Mutating a miniprotein binder against a flavin-nucleotide-binding protein-like protein

The target is a flavin-nucleotide-binding protein-like protein, with the sequence MSERPGMGDVEYTYTRGMDEGAVDERLAGAETGVLALAVGDDAYAIPVAFHREGERVYFRLAVHEGSEKAASLESTARAAFVVYDTAPPDDSWSIVLRGPIRPAERDLDDATINALFTPLRVFDESIESIEPTVYELAIETVTGRTT

The starting binder has the sequence SRPLAEAQVKYARLAVARIQEEGLGPGQAHIKRILRRLIRIVRALSGGELPELDELLDKLEAALDSDEDKADEVVEYAEAIADLVYDEFVDPNQ

Predicted complex (target, then binder):
Amino acid sequence: MSERPGMGDVEYTYTRGMDEGAVDERLAGAETGVLALAVGDDAYAIPVAFHREGERVYFRLAVHEGSEKAASLESTARAAFVVYDTAPPDDSWSIVLRGPIRPAERDLDDATINALFTPLRVFDESIESIEPTVYELAIETVTGRTT
Amino acid sequence: SRPLAEAQVKYARLAVARIQEEGLGPGQAHIKRILRRLIRIVRALSGGELPELDELLDKLEAALDSDEDKADEVVEYAEAIADLVYDEFVDPNQ
Repeated sequence: MSERPGMGDVEYTYTRGMDEGAVDERLAGAETGVLALAVGDDAYAIPVAFHREGERVYFRLAVHEGSEKAASLESTARAAFVVYDTAPPDDSWSIVLRGPIRPAERDLDDATINALFTPLRVFDESIESIEPTVYELAIETVTGRTT
Repeated sequence: SRPLAEAQVKYARLAVARIQEEGLGPGQAHIKRILRRLIRIVRALSGGELPELDELLDKLEAALDSDEDKADEVVEYAEAIADLVYDEFVDPNQ
């Protein structure tokens, strides 16, 4: 149960931790999130489609040689992946996953890859010049909050 | 493909349990998304080569897309799909 202070002219809604089942359910029902990478102090964050399988999260990324994304993927010791939803009528919630990211070693055909990942229509990234590559985040920590 | 199939069996059963507890109304939009994603993935796994499974996937999709309350049908089809996916891709030697 969320704590709710009912005082004064301003109503506040407090968050609470999510148990493992709630995290699993929300991740299973989501298709996109924000992947955060770093080169030293230099942060790089991108919205991405994802597929969660056990203790791994998979991303299909179009990565141009020499790009900031390419440098960040090579240099990030520990990535963060954020999934959240604030849209009514559902509770607001957020989940942060942390762990190393690397190219995935799974050999999946194109039909399966396309079924796993929703195309992100909100990006103006061209994949015309580079075939997308599947990356894997190994989950080391999970933090979930909900109202 | 076996880990992917195992995940879909798990998610089908999670969705069934949630629908049996809470029904399939506006507050369960994420449950419908789980099932629609399952349909996409299982169709890719079948490759159009498993007629019984493909028919159940079509029925589940129609039930999810209906304006009527089809919670019982969704449960029935999702359970049948989970059983077939398990038999075909997780433990095919039984």

All structures and effects described here come from computation, and none from experiment.

Following the mutation of R to Q at position 37, the binder is predicted to bind the target much more weakly. In the starting design, which is the first template, R37 of helix 2 hydrogen bonds to the backbone of target A30, F50 and L116. The mutant has no reliable bound model. Glutamine is shorter and uncharged, and probably cannot span these backbone groups as arginine does.

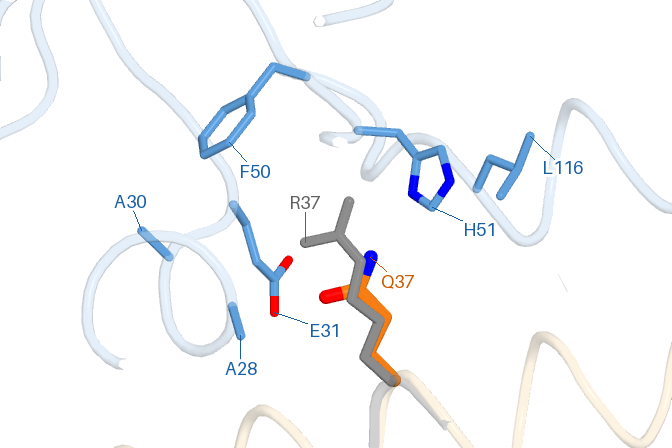
R to Q at position 37, overlaid on the template's pose near target A30, F50 and L116, with the old side chain gray, the new one orange and target residues blue. Only one of the repeated predictions is pictured each time, with dashes for its possible hydrogen bonds; the description keeps to bonds found in a majority of the models.

The computed outcome of R to Y at position 18 is a greatly destabilized complex. Binder R18, in helix 1, forms a salt bridge with target E25. Tyrosine cannot supply the positive charge, which may be why the mutant finds no convincing placement on the target.

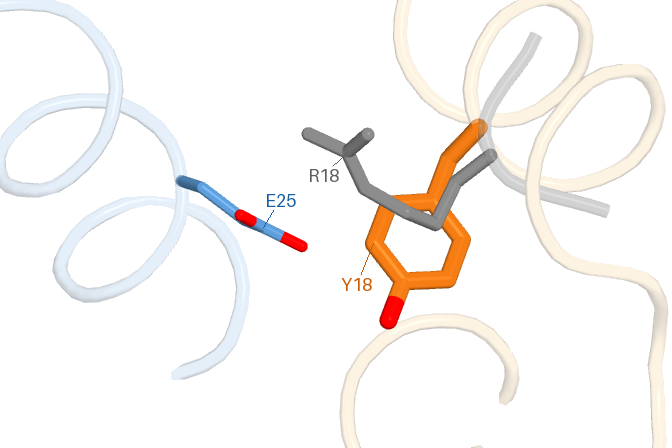
R to Y at position 18, beside target E25.

When introduced into the template, R to S at position 37 severely impairs predicted binding. Again no dependable complex emerges. Serine is shorter still than glutamine, so both results suggest that hydrogen bonding to the target backbone here takes a long reach.

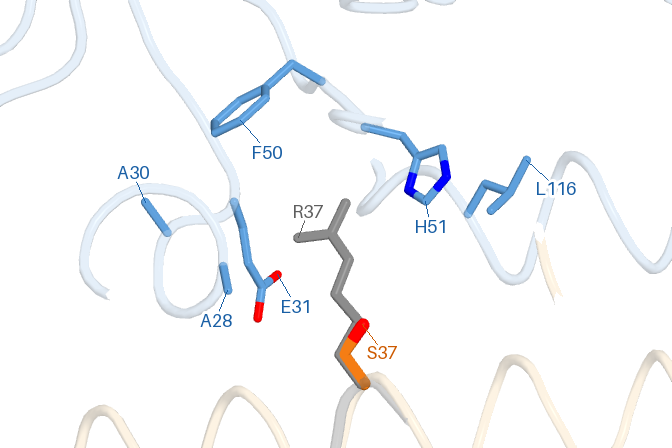
R to S at position 37, overlaid on the template's pose near target A30, F50 and L116.

The design with L to I at position 4 looks like an improvement in predicted binding. Binder L4 lies against target L116 and makes a backbone hydrogen bond to target E53. I4 loses that bond but contacts both L108 and L116, so its branched shape may suit this hydrophobic patch better. Elsewhere, binder H30 gains contact with target R26, and binder R40 with target A115. This design becomes the template.

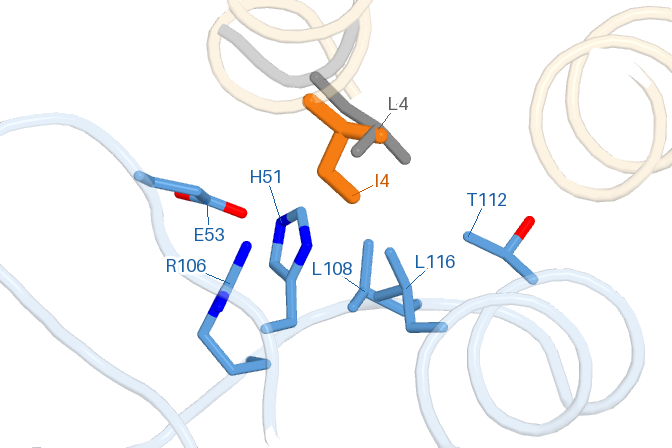
L to I at position 4, with target E53, L108 and L116.

Changing L to I at position 14 leaves the modelled hold on the target tighter. Both side chains rest against target E25, so the contacts do not explain the gain. The mutation is carried forward.

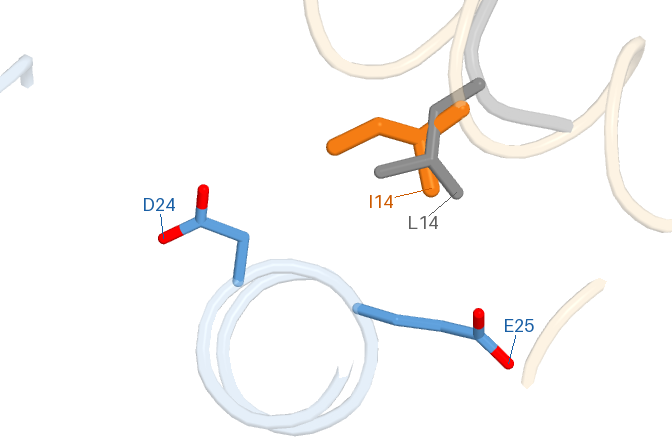
L to I at position 14, with target D24 and E25.

What Q to M at position 8 produces is essentially unaltered predicted binding. Either side chain only grazes target H51. Binder K10 and R37 gain packing against target D24 and E31, respectively, while binder Y11 loses a hydrogen bond to the backbone of target R52. The template keeps Q8.

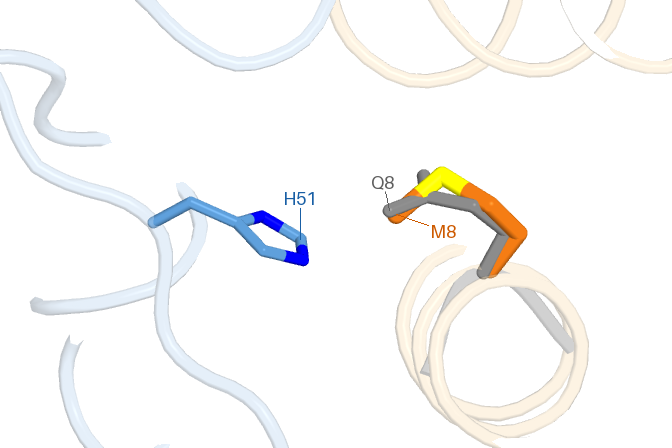
Q to M at position 8, near target H51.

Following the mutation of A to K at position 44, the binder is expected to bind far more weakly. Binder A44 sits against target A111, whereas lysine contacts A115 instead. Binder I4 also loses target L108, R37 its hydrogen bond to target L116, and R40 a salt bridge with target E31. Such widespread losses suggest that a long, charged side chain disturbs the seating of the whole binder. A44 stays.

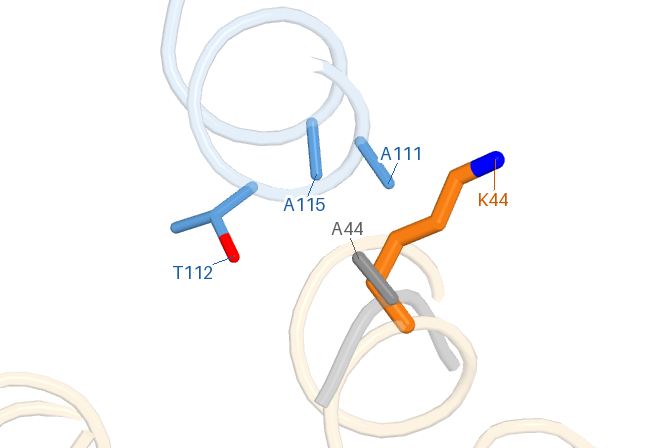
A to K at position 44, with target A111, T112 and A115.

The computed outcome of Y to N at position 11 is a more stable complex. Binder Y11 packs against target A28 and hydrogen bonds to the backbone of target R52, while N11 merely brushes A28. The lost contacts do not account for a gain, although a smaller residue might let the helix settle more easily. N11 joins the template.

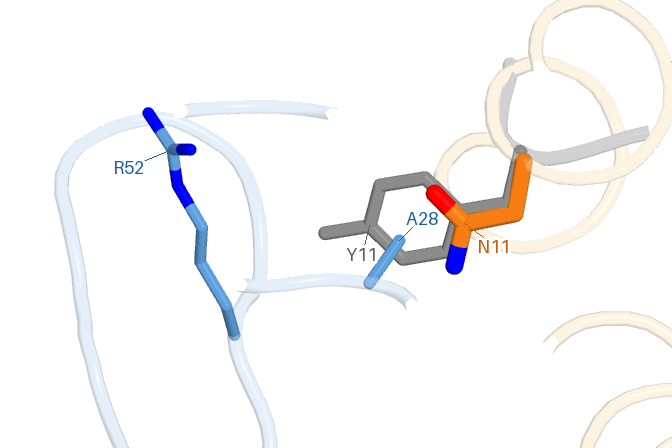
Y to N at position 11, with target A28 and R52.

When introduced into this template, I to V at position 41 has little effect on predicted binding. Valine keeps the hydrophobic contacts with target A115 and L116, so the extra carbon of isoleucine seems dispensable. Binder N11 moves into contact with target A28, and binder R37 loses its hydrogen bond to target F50. The template is unchanged.

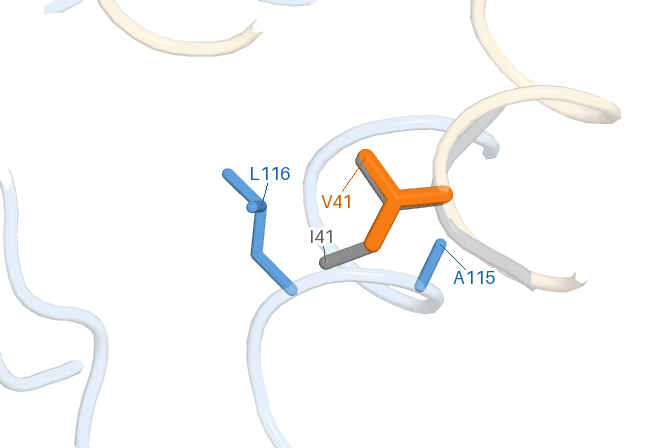
I to V at position 41, against target A115 and L116.

The design with D to P at position 67 looks like a draw in the predictions. This binder loop position makes no lasting contact with the target as either residue, and the mutation is not kept.

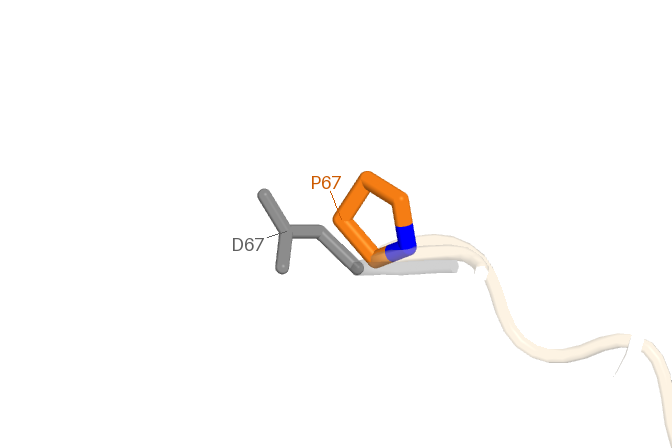
D to P at position 67, with no target residue close enough to show.

Changing I to V at position 39 leaves the modelled hold about as it was. Although the position belongs to helix 2, which carries much of the interface, neither side chain engages the target consistently. I39 remains.

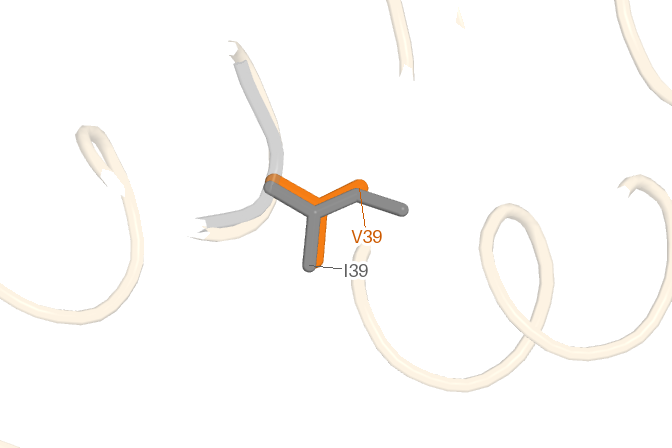
I to V at position 39, with no target residue nearby.

The next design combines K to R at position 10, I to Y at position 14, R to H at position 33 and A to Y at position 44. What it produces is much weaker predicted binding, with no trustworthy bound model. In the template, K10 pairs with target D24, I14 lies against D24 and E25, R33 hydrogen bonds to the backbone of G29, and A44 lightly touches A111, T112 and A115. The tyrosines may crowd the interface, and histidine may fall short of G29, but no single mutation can be blamed. All are discarded.

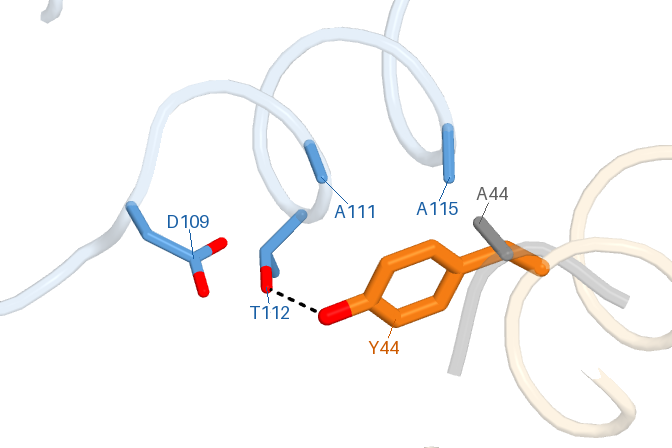
A to Y at position 44, with target A111, T112 and A115.

Following the mutation of D to T at position 54, the binder is predicted to bind about as strongly as before. Neither residue at this helix 3 position has a persistent target contact, so the lost charge appears to matter little. The template keeps D54.

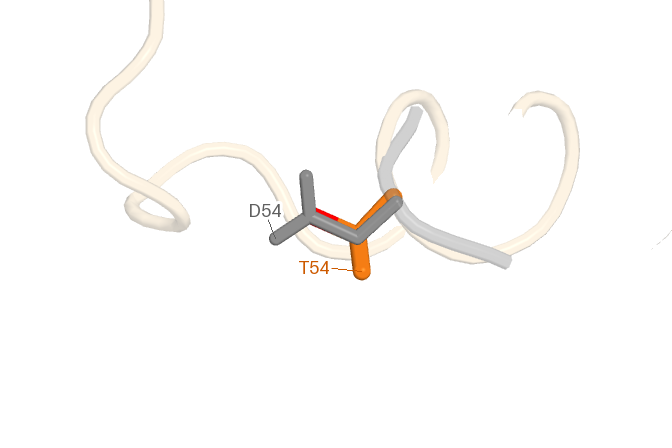
D to T at position 54, with no target residue in range.

Another design changes H to S at position 30, I to Y at position 31, I to P at position 34 and R to K at position 40. The computed outcome is a strongly destabilized complex. Binder H30 hydrogen bonds to target E25 and R26, and binder I31 packs against E25; their replacements make no stable target contact. P34 keeps target G29 but loses A28, and proline may also distort helix 2. K40 still touches target A115 but lacks arginine's hydrogen bond to its backbone. These effects cannot be separated, and the template stands.

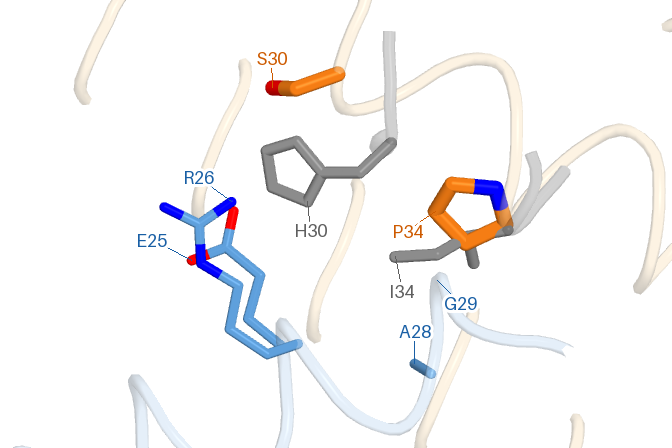
I to P at position 34 and H to S at position 30, with target E25, R26, A28 and G29.

When introduced together, V to I at position 16, I to L at position 31, I to V at position 41 and D to P at position 69 improve predicted binding. Binder L31 preserves the contact with target E25, and V41 those with A115 and L116. Positions 16 and 69 have no regular target partner before or after. Elsewhere, binder N11 gains packing against target A28 and binder R18 against E25, while binder R37 forms a salt bridge with target E31. V41 alone was neutral, so the gain presumably involves the other mutations or their combination. All four enter the template.

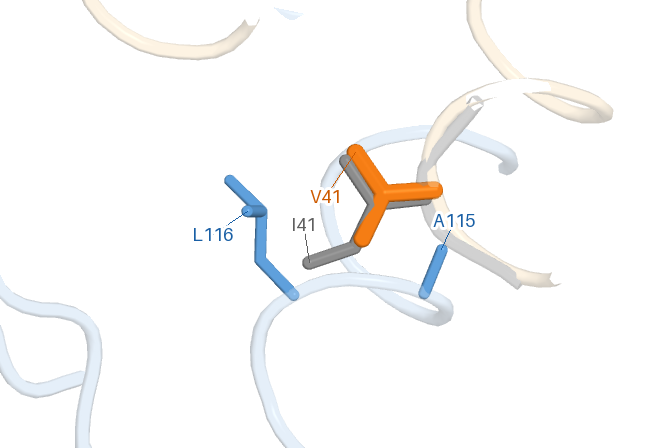
I to V at position 41, with target A115 and L116.

The design with I to Y at position 4, Q to D at position 8, R to K at position 37 and R to Q at position 40 looks like a large step backward in predicted binding. Binder Y4 adds contacts with target R106 and T112, including a hydrogen bond to R106, while D8 only skims target H51 and L116. K37 keeps the hydrogen bond to the L116 backbone, but both salt bridges to target E31 disappear, and Q40 hardly reaches A115. Binder V41 also loses A115 and L116, and I14 loses D24. Replacing the arginines is a plausible cause, though not an isolated one. The template is retained.

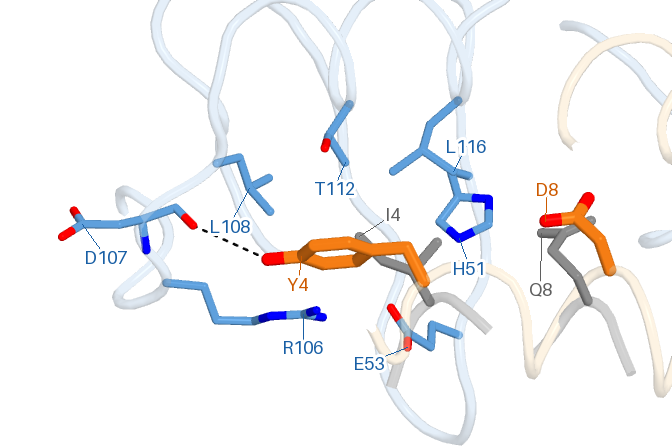
I to Y at position 4 and Q to D at position 8, with target H51, R106, L108, T112 and L116.

Changing K to R at position 10 leaves the modelled hold much as it was. Arginine maintains the salt bridge with target D24, although it also lies near the like charge of target R52. This suggests that R10 was not the main liability in the earlier combination containing it. K10 is kept.

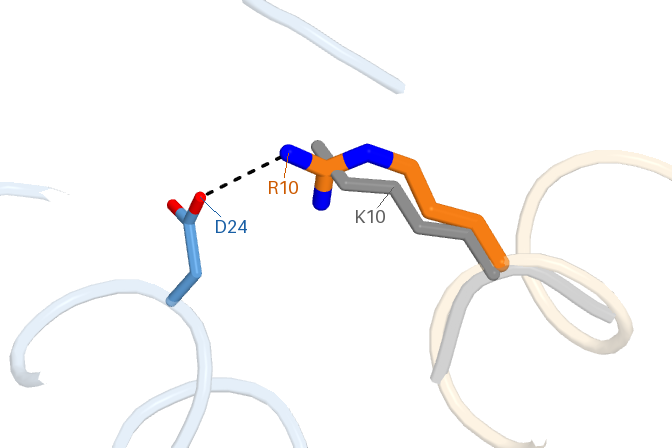
K to R at position 10, beside target D24.

The best design carries I4, N11, I14, I16, L31, V41 and P69. It is predicted to bind far better than the starting binder, through a confidently modelled interface. Its sequence is SRPIAEAQVKNARIAIARIQEEGLGPGQAHLKRILRRLIRVVRALSGGELPELDELLDKLEAALDSDEPKADEVVEYAEAIADLVYDEFVDPNQ

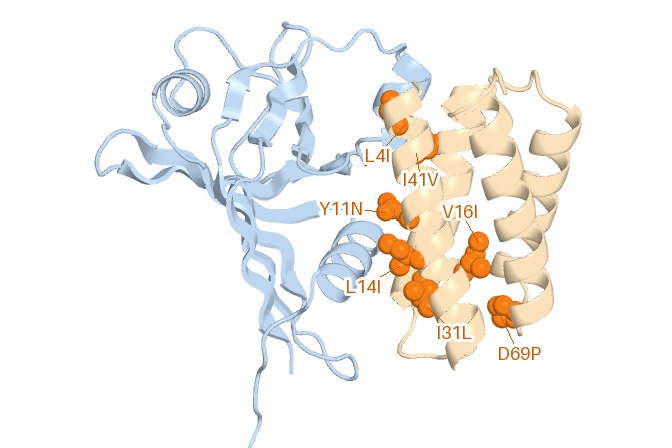
The final complex, with the target pale blue, the binder pale orange and the side chains that differ from the start as orange spheres.

For this target, the predictions favor positive side chains facing its acidic residues: lysine or arginine at binder position 10 for D24, arginine at 18 for E25, and arginines at 37 and 40 for E31. The latter pair also hydrogen bond to the target backbone at L116 and A115. Binder H30 bonds to target E25 and R26, and binder R33 to the backbone of G29, although neither was tested alone.

The predictions also favor aliphatic packing, with isoleucine at binder position 4 against target L108 and L116, and valine or isoleucine at 41 against A115 and L116. Binder I14, L31 and I34 cover the target stretch from D24 to G29. Asparagine is preferred to tyrosine at position 11, and alanine suits position 44 beside target A111. The changes to avoid are shortening R37, replacing R18 with tyrosine and placing lysine at 44, with tyrosine at 44 and proline at 34 suspect from combined mutations only.